# An antibody Fv against a putative transcriptional regulator from Owenweeksia hongkongensis

The target was a putative transcriptional regulator from Owenweeksia hongkongensis, possibly a single domain of that protein.

Target sequence: MVRTGKIKALREQNEMTQEVLADFLNVSQPTYARMESGRQKLRVEQLFLLAHVFRVKPIELIDLSNVL

The binder was an antibody Fv, numbered here sequentially along each chain.

Starting design: VH: EVQLQQSGAELVRAGSSVKMSCKASGYTYRIYEMNWVKQRPGQGLEWIGYIYNYYGKTKYNEKFKGKTTLTVDKSSSTAYMQLRSLTSEDSAVYFCARYIIENNIVLGFYWGQGTTLTVSS VL: DIQMTQTTSSLSASLGDRVTISCRASQDIEGDLNWYQQKPDGTVSLLIYYASNLYSGVPSRFSGSGSGTDYSLTISNLEQEDIATYFCQQEDPESVTFGGGTKLEIK

The target site combined helices and loops. Met16, Val20, Phe24, Leu49 and Val53 offered hydrophobic surface, Glu19 and Asp23 negative charge, and the loop from Arg55 to Lys57 positive charge. All structures and binding changes described here were computed, not measured. Each trial mutated the best design so far, called the template. The first template, the starting design, could not be placed reliably on the target.

## Trial 1: heavy-chain p.Tyr55Trp

With heavy-chain p.Tyr55Trp, the binder was predicted to stick to the target about as before. The larger aromatic ring in CDR-H2 left the binding position unresolved, so the comparison revealed little. The template was kept.

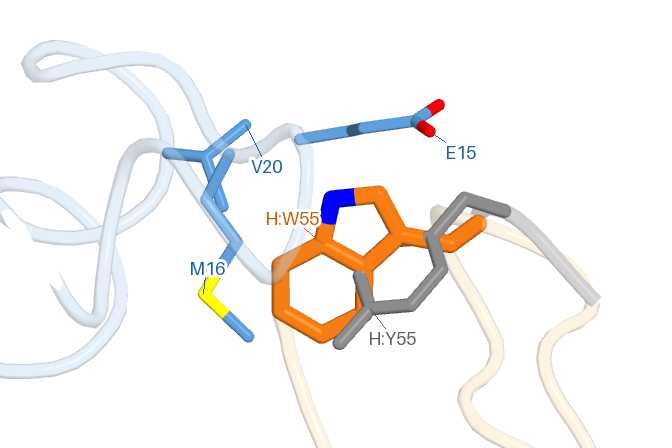
Heavy-chain p.Tyr55Trp with target Glu15, Met16 and Val20, showing the old side chain in gray, the new one in orange and target residues in blue. Here and below, any dashes link polar atoms that lie close in one sampled model; the text counts only contacts that most of the models share.

## Trial 2: heavy-chain p.Tyr55Asn and p.Tyr99Ser, light-chain p.Pro93Tyr

Introducing heavy-chain p.Tyr55Asn and p.Tyr99Ser with light-chain p.Pro93Tyr raised predicted binding, and all three mutations were carried forward. A defined complex emerged. Heavy-chain Asn55 hydrogen-bonded to the backbone of target Asn14, while heavy-chain Ser99, in CDR-H3, grazed target His52. Light-chain Tyr93, in CDR-L3, lay against target Arg55, Val56 and Lys57. An aromatic ring can suit such a loop, since arginine and lysine have long hydrocarbon stems, but this trial could not apportion the gain.

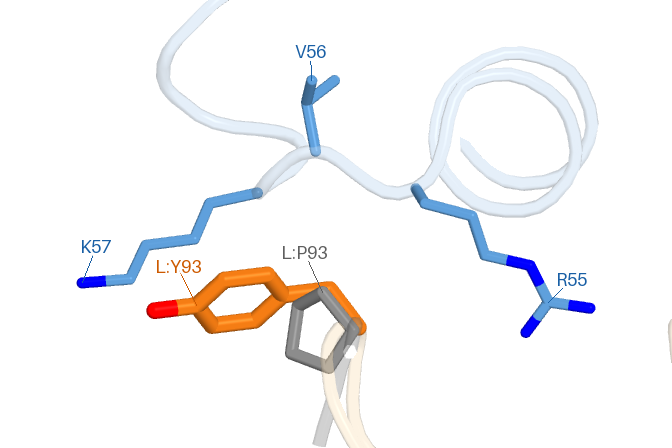
Light-chain p.Pro93Tyr with target Arg55, Val56 and Lys57.

## Trial 3: light-chain p.Glu91Asp and p.Tyr93Asp

The variant with light-chain p.Glu91Asp and p.Tyr93Asp was predicted to bind far worse and was discarded. In the template, light-chain Glu91 had formed a salt bridge with target Arg55, and light-chain Tyr93 had covered the same loop. The variant had no reliable placement. Additional negative charge apparently could not compensate for a shorter acid and a missing ring together.

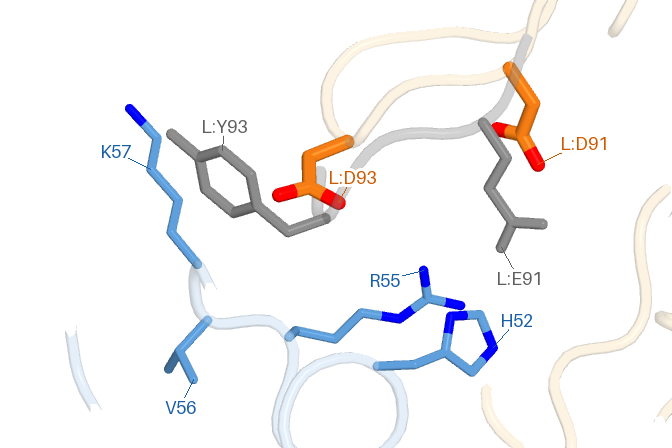
Light-chain p.Tyr93Asp and p.Glu91Asp with target His52, Arg55, Val56 and Lys57.

## Trial 4: heavy-chain p.Ile101Pro and p.Asn104Val

The variant with heavy-chain p.Ile101Pro and p.Asn104Val showed far poorer predicted binding, so the template stood. Both positions lay in CDR-H3. Ile101 had rested on target Phe24 and Leu49. Asn104 had hydrogen-bonded to target Arg43 and the Leu25 backbone, and touched target Leu25, Glu45, Gln46 and Leu49. After mutation the complex became uncertain. Proline restricts the backbone and valine has no side-chain hydrogen-bonding group, so either could have been responsible.

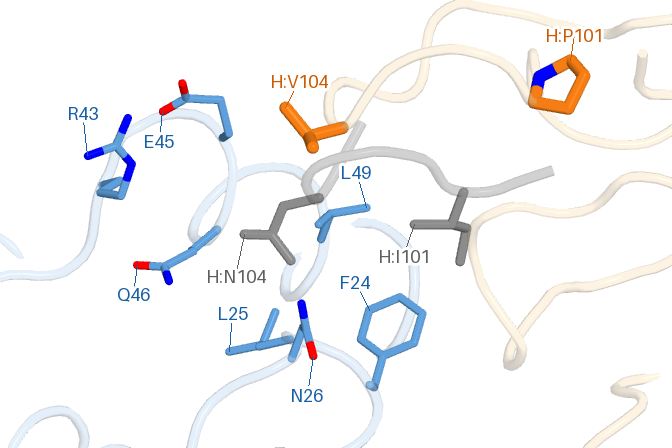
Heavy-chain p.Asn104Val and p.Ile101Pro with target Phe24, Leu25, Asn26, Arg43, Glu45, Gln46 and Leu49.

## Trial 5: heavy-chain p.Ile31Val and p.Asn55Lys

Put simply, heavy-chain p.Ile31Val and p.Asn55Lys left the modelled grip on the target about the same, and neither was adopted. In CDR-H1, the smaller Val31 still met target Val20 and Phe24 but no longer reached Asp23. Heavy-chain Lys55 gave up the hydrogen bond to the target Asn14 backbone and only skimmed target Glu15. Heavy-chain Tyr50 also lost a hydrogen bond to target Arg55. The contacts did not explain why these losses cost so little.

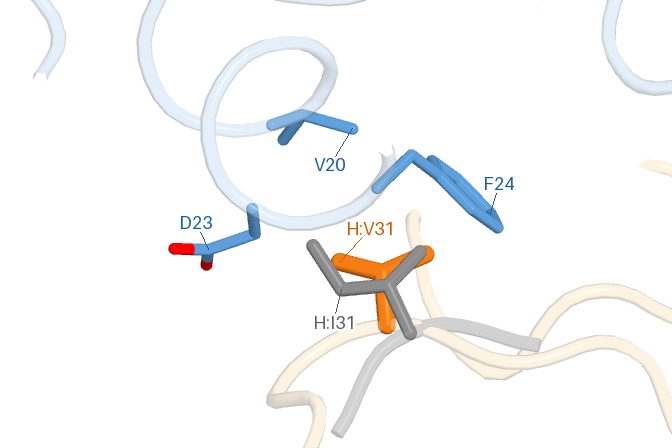
Heavy-chain p.Ile31Val with target Val20, Asp23 and Phe24.

## Trial 6: heavy-chain p.Tyr54Pro, p.Ser99Asn and p.Val106Pro

Introducing heavy-chain p.Tyr54Pro, p.Ser99Asn and p.Val106Pro sharply lowered predicted binding, and the set was dropped. In CDR-H2, Tyr54 had leaned on target Val20. In CDR-H3, Val106 had sat against target His52, which Ser99 just reached. The variant could not be positioned with confidence. The prolines may have distorted their loops, although the larger residue at heavy-chain position 99 could also have contributed.

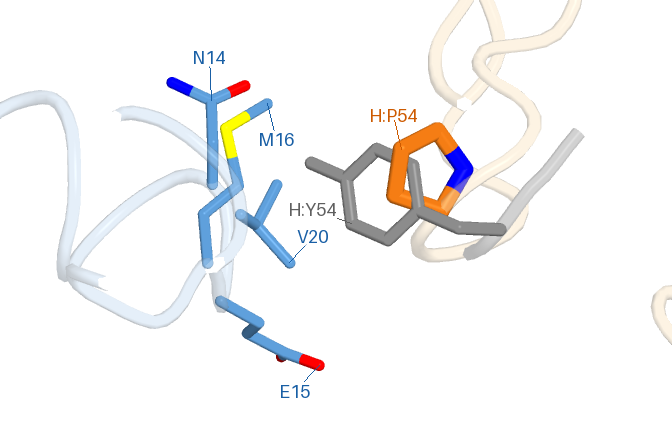
Heavy-chain p.Tyr54Pro with target Asn14, Glu15, Met16 and Val20.

## Trial 7: heavy-chain p.Glu33Ile, light-chain p.Glu91Asp

The variant with heavy-chain p.Glu33Ile and light-chain p.Glu91Asp was predicted to bind far better and became the template. Heavy-chain Glu33, in CDR-H1, had made a hydrogen bond to target His52 and a salt bridge with target Arg55. Isoleucine instead fitted against target Val53 and Arg55, while light-chain Asp91 preserved its position's salt bridge to that arginine.

Heavy-chain Ile31 gained contact with target Met16 and Val53, and heavy-chain Tyr52 with Val53. Meanwhile heavy-chain Tyr50, Lys57 and Asn104 lost hydrogen bonds to target Arg55, Asn14 and the Leu25 backbone, respectively. A more continuous hydrophobic interface plausibly outweighed the polar losses, though neither mutation was tested alone. The result also suggested that Asp91 had not been the main problem in trial 3.

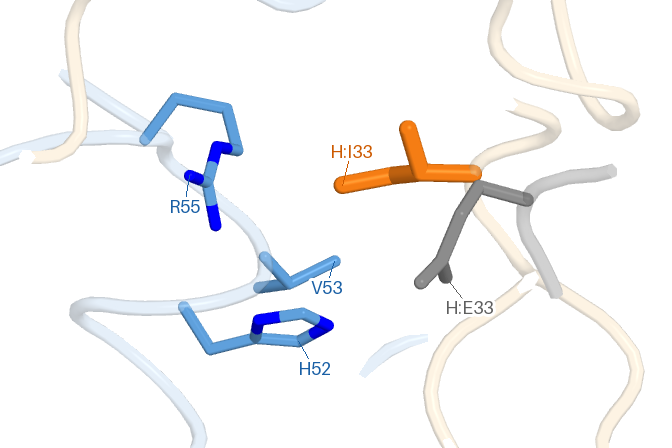
Heavy-chain p.Glu33Ile with target His52, Val53 and Arg55.

## Trial 8: light-chain p.Tyr93Pro

The light-chain p.Tyr93Pro variant showed far poorer predicted binding and was set aside. Tyrosine had spanned target Ala51, Arg55, Val56, Lys57 and Pro58, whereas proline missed Ala51 and Pro58. The binder shifted, and heavy-chain Lys57 lost both its hydrogen bond to the target Gln13 backbone and its contact with target Asn14. The tyrosine thus appeared to help seat the whole Fv.

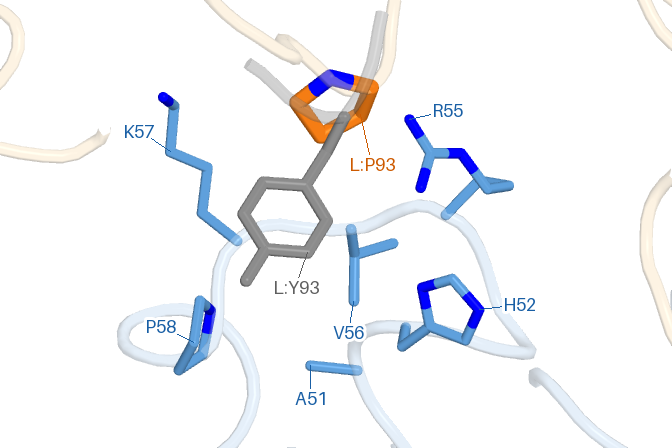
Light-chain p.Tyr93Pro with target Ala51, His52, Arg55, Val56, Lys57 and Pro58.

## Trial 9: light-chain p.Asp91Gln

Light-chain p.Asp91Gln was predicted to make the binder stick far less tightly, and aspartate was retained. Neutral glutamine could not reproduce the salt bridge with target Arg55, and no dependable complex was obtained. Since both glutamate and aspartate had formed that bridge, charge probably mattered more than length.

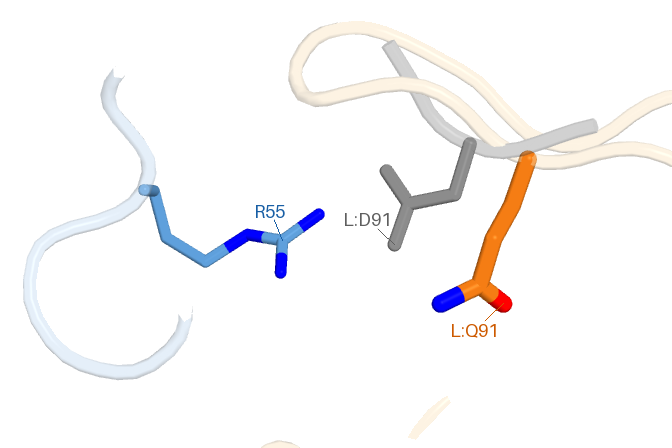
Light-chain p.Asp91Gln with target Arg55.

## Trial 10: heavy-chain p.Tyr50Arg, light-chain p.Tyr93Trp

Introducing heavy-chain p.Tyr50Arg and light-chain p.Tyr93Trp greatly lowered predicted binding, leaving the template in place. Heavy-chain Tyr50, in CDR-H2, had lain against target Arg55, and light-chain Tyr93 against target Ala51 and the stretch from Arg55 to Pro58. The variant's placement was unresolved. The new arginine may have repelled target Arg55, or tryptophan may have been too bulky.

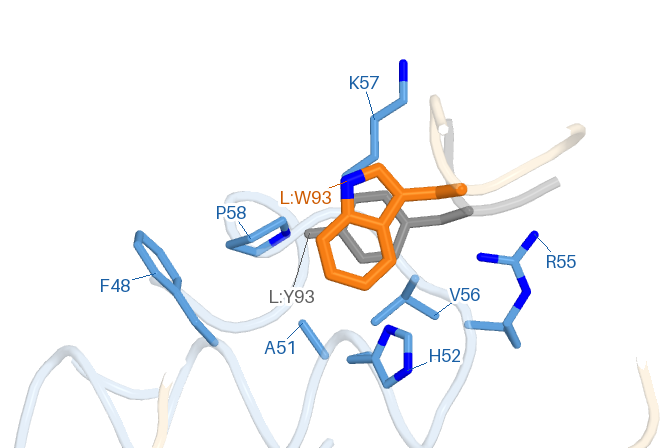
Light-chain p.Tyr93Trp with target Phe48, Ala51, His52, Arg55, Val56, Lys57 and Pro58.

## Trial 11: heavy-chain p.Tyr29Ser

The heavy-chain p.Tyr29Ser variant was predicted to bind better and became the template. This CDR-H1 tyrosine had pressed on target Phe24, whereas serine made only glancing contact with target Asp23 and Phe24. Reduced contact did not itself explain the gain, though the smaller side chain may have let the loop settle more comfortably.

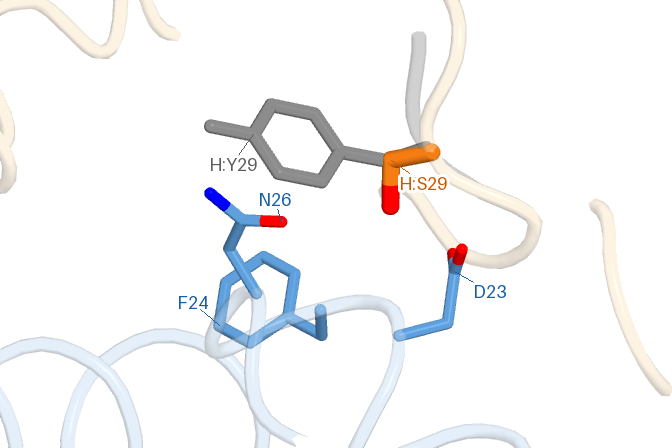
Heavy-chain p.Tyr29Ser with target Asp23, Phe24 and Asn26.

## Trial 12: light-chain p.Tyr93Pro

On the new template, the light-chain p.Tyr93Pro variant showed poorer predicted binding and was not kept. Proline retained contact with target Arg55, Val56 and Lys57 but again missed Pro58. This time light-chain Asp92 gained a backbone hydrogen bond to target Arg55 and a salt bridge with target Lys57, perhaps making the loss milder than in trial 8.

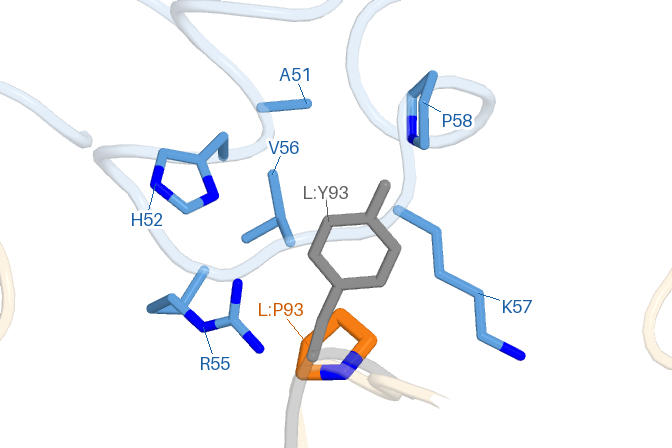
Light-chain p.Tyr93Pro with target Ala51, His52, Arg55, Val56, Lys57 and Pro58.

## Trial 13: heavy-chain p.Arg30Tyr, light-chain p.Tyr93Ile

Together, heavy-chain p.Arg30Tyr and light-chain p.Tyr93Ile were predicted to make the binder stick far less tightly, and both were discarded. In CDR-H1, Tyr30 kept the backbone hydrogen bond and contact with target Asp23 and added target Val20, but lacked arginine's salt bridge with target Glu19. Light-chain Ile93 covered target Arg55 to Lys57 without reaching Pro58, and heavy-chain Lys57 left target Asn14. Lost charge pairing and reduced coverage could both have contributed.

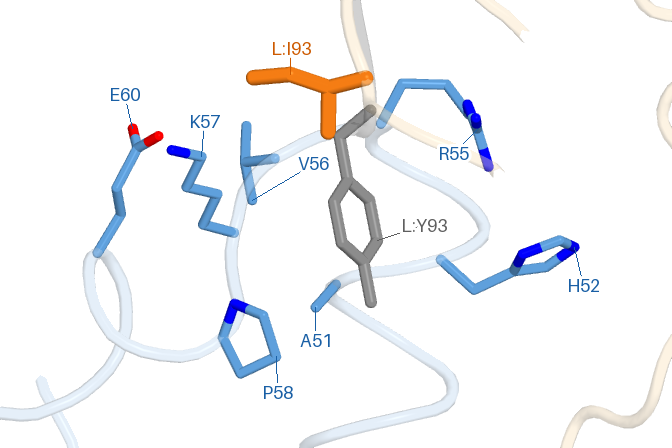
Light-chain p.Tyr93Ile with target Ala51, His52, Arg55, Val56, Lys57, Pro58 and Glu60.

## Trial 14: light-chain p.Tyr93Ser

Introducing light-chain p.Tyr93Ser lowered predicted binding, so tyrosine stayed. Of the target stretch from Arg55 to Pro58, serine touched only Val56. As with proline, the smaller side chain probably covered too little of this surface.

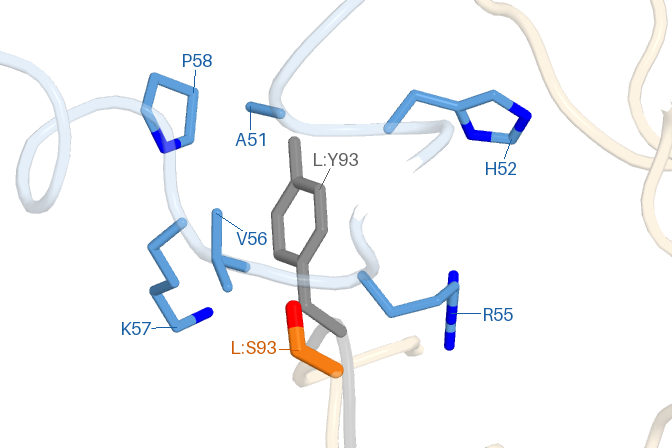
Light-chain p.Tyr93Ser with target Ala51, His52, Arg55, Val56, Lys57 and Pro58.

## Trial 15: heavy-chain p.Asn55Ser

The heavy-chain p.Asn55Ser variant was predicted to bind worse and was not adopted. Serine merely brushed target Asn14, losing the hydrogen bond to its backbone, and heavy-chain Lys57 lost contact with the same residue. The combined loosening may explain the decline, since the hydrogen bond had also disappeared in trial 5 without a clear net cost.

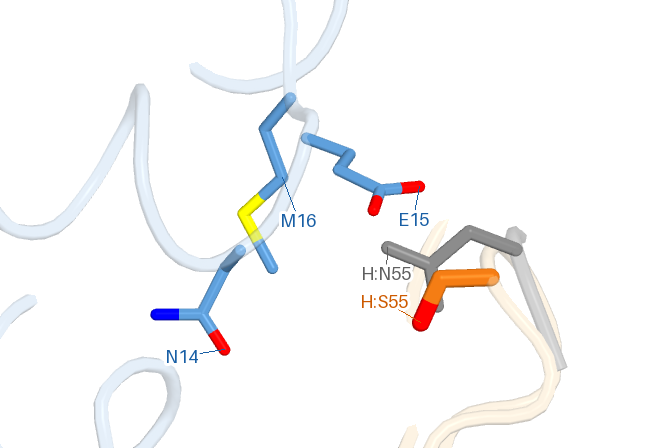
Heavy-chain p.Asn55Ser with target Asn14, Glu15 and Met16.

## The resulting design

The best design came from trial 11. It carried heavy-chain p.Tyr29Ser, p.Glu33Ile, p.Tyr55Asn and p.Tyr99Ser, with light-chain p.Glu91Asp and p.Pro93Tyr. Its interface was modelled with confidence, and its predicted binding was far better than at the start.

Final design: VH: EVQLQQSGAELVRAGSSVKMSCKASGYTSRIYIMNWVKQRPGQGLEWIGYIYNYNGKTKYNEKFKGKTTLTVDKSSSTAYMQLRSLTSEDSAVYFCARSIIENNIVLGFYWGQGTTLTVSS VL: DIQMTQTTSSLSASLGDRVTISCRASQDIEGDLNWYQQKPDGTVSLLIYYASNLYSGVPSRFSGSGSGTDYSLTISNLEQEDIATYFCQQDDYESVTFGGGTKLEIK

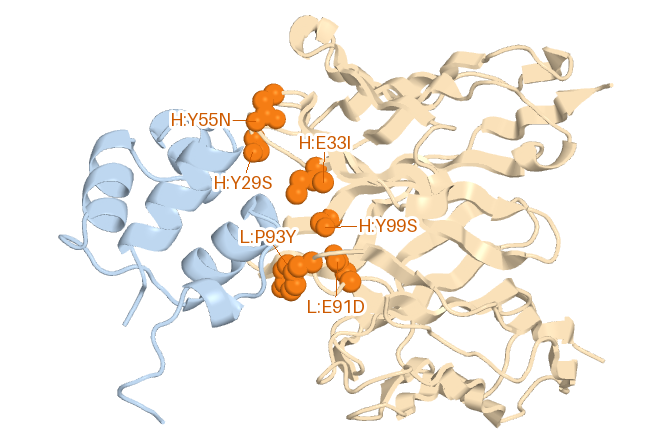
The whole final complex, with the target in pale blue, the binder in pale orange and side chains that differ from the start as orange spheres.

## What the predictions favored

The predictions favored nonpolar and aromatic side chains over the target's hydrophobic surface. Heavy-chain Ile31, Ile33, Tyr52, Tyr54 and Ile101 collectively covered target Met16, Val20, Phe24, Leu49 and Val53, while heavy-chain Val106 met target His52. Polar residues complemented them: heavy-chain Arg30 paired with target Glu19, and heavy-chain Asn55 and Lys57 bonded to the target backbone at Asn14 and Gln13. Heavy-chain position 29 did better with a small serine than with tyrosine.

The clearest preferences lay at the target's basic loop. They were an acid at light-chain position 91 to pair with target Arg55, and a tyrosine at light-chain position 93 to span target Arg55 to Pro58, with heavy-chain Tyr50 flanking the arginine.

The single mutations argued against neutralizing light-chain Asp91, replacing light-chain Tyr93 with proline or serine, and shortening heavy-chain Asn55 to serine. Evidence from combined mutations, though less certain, also discouraged prolines in CDR-H2 and CDR-H3, a positive charge at heavy-chain position 50, and removal of heavy-chain Arg30.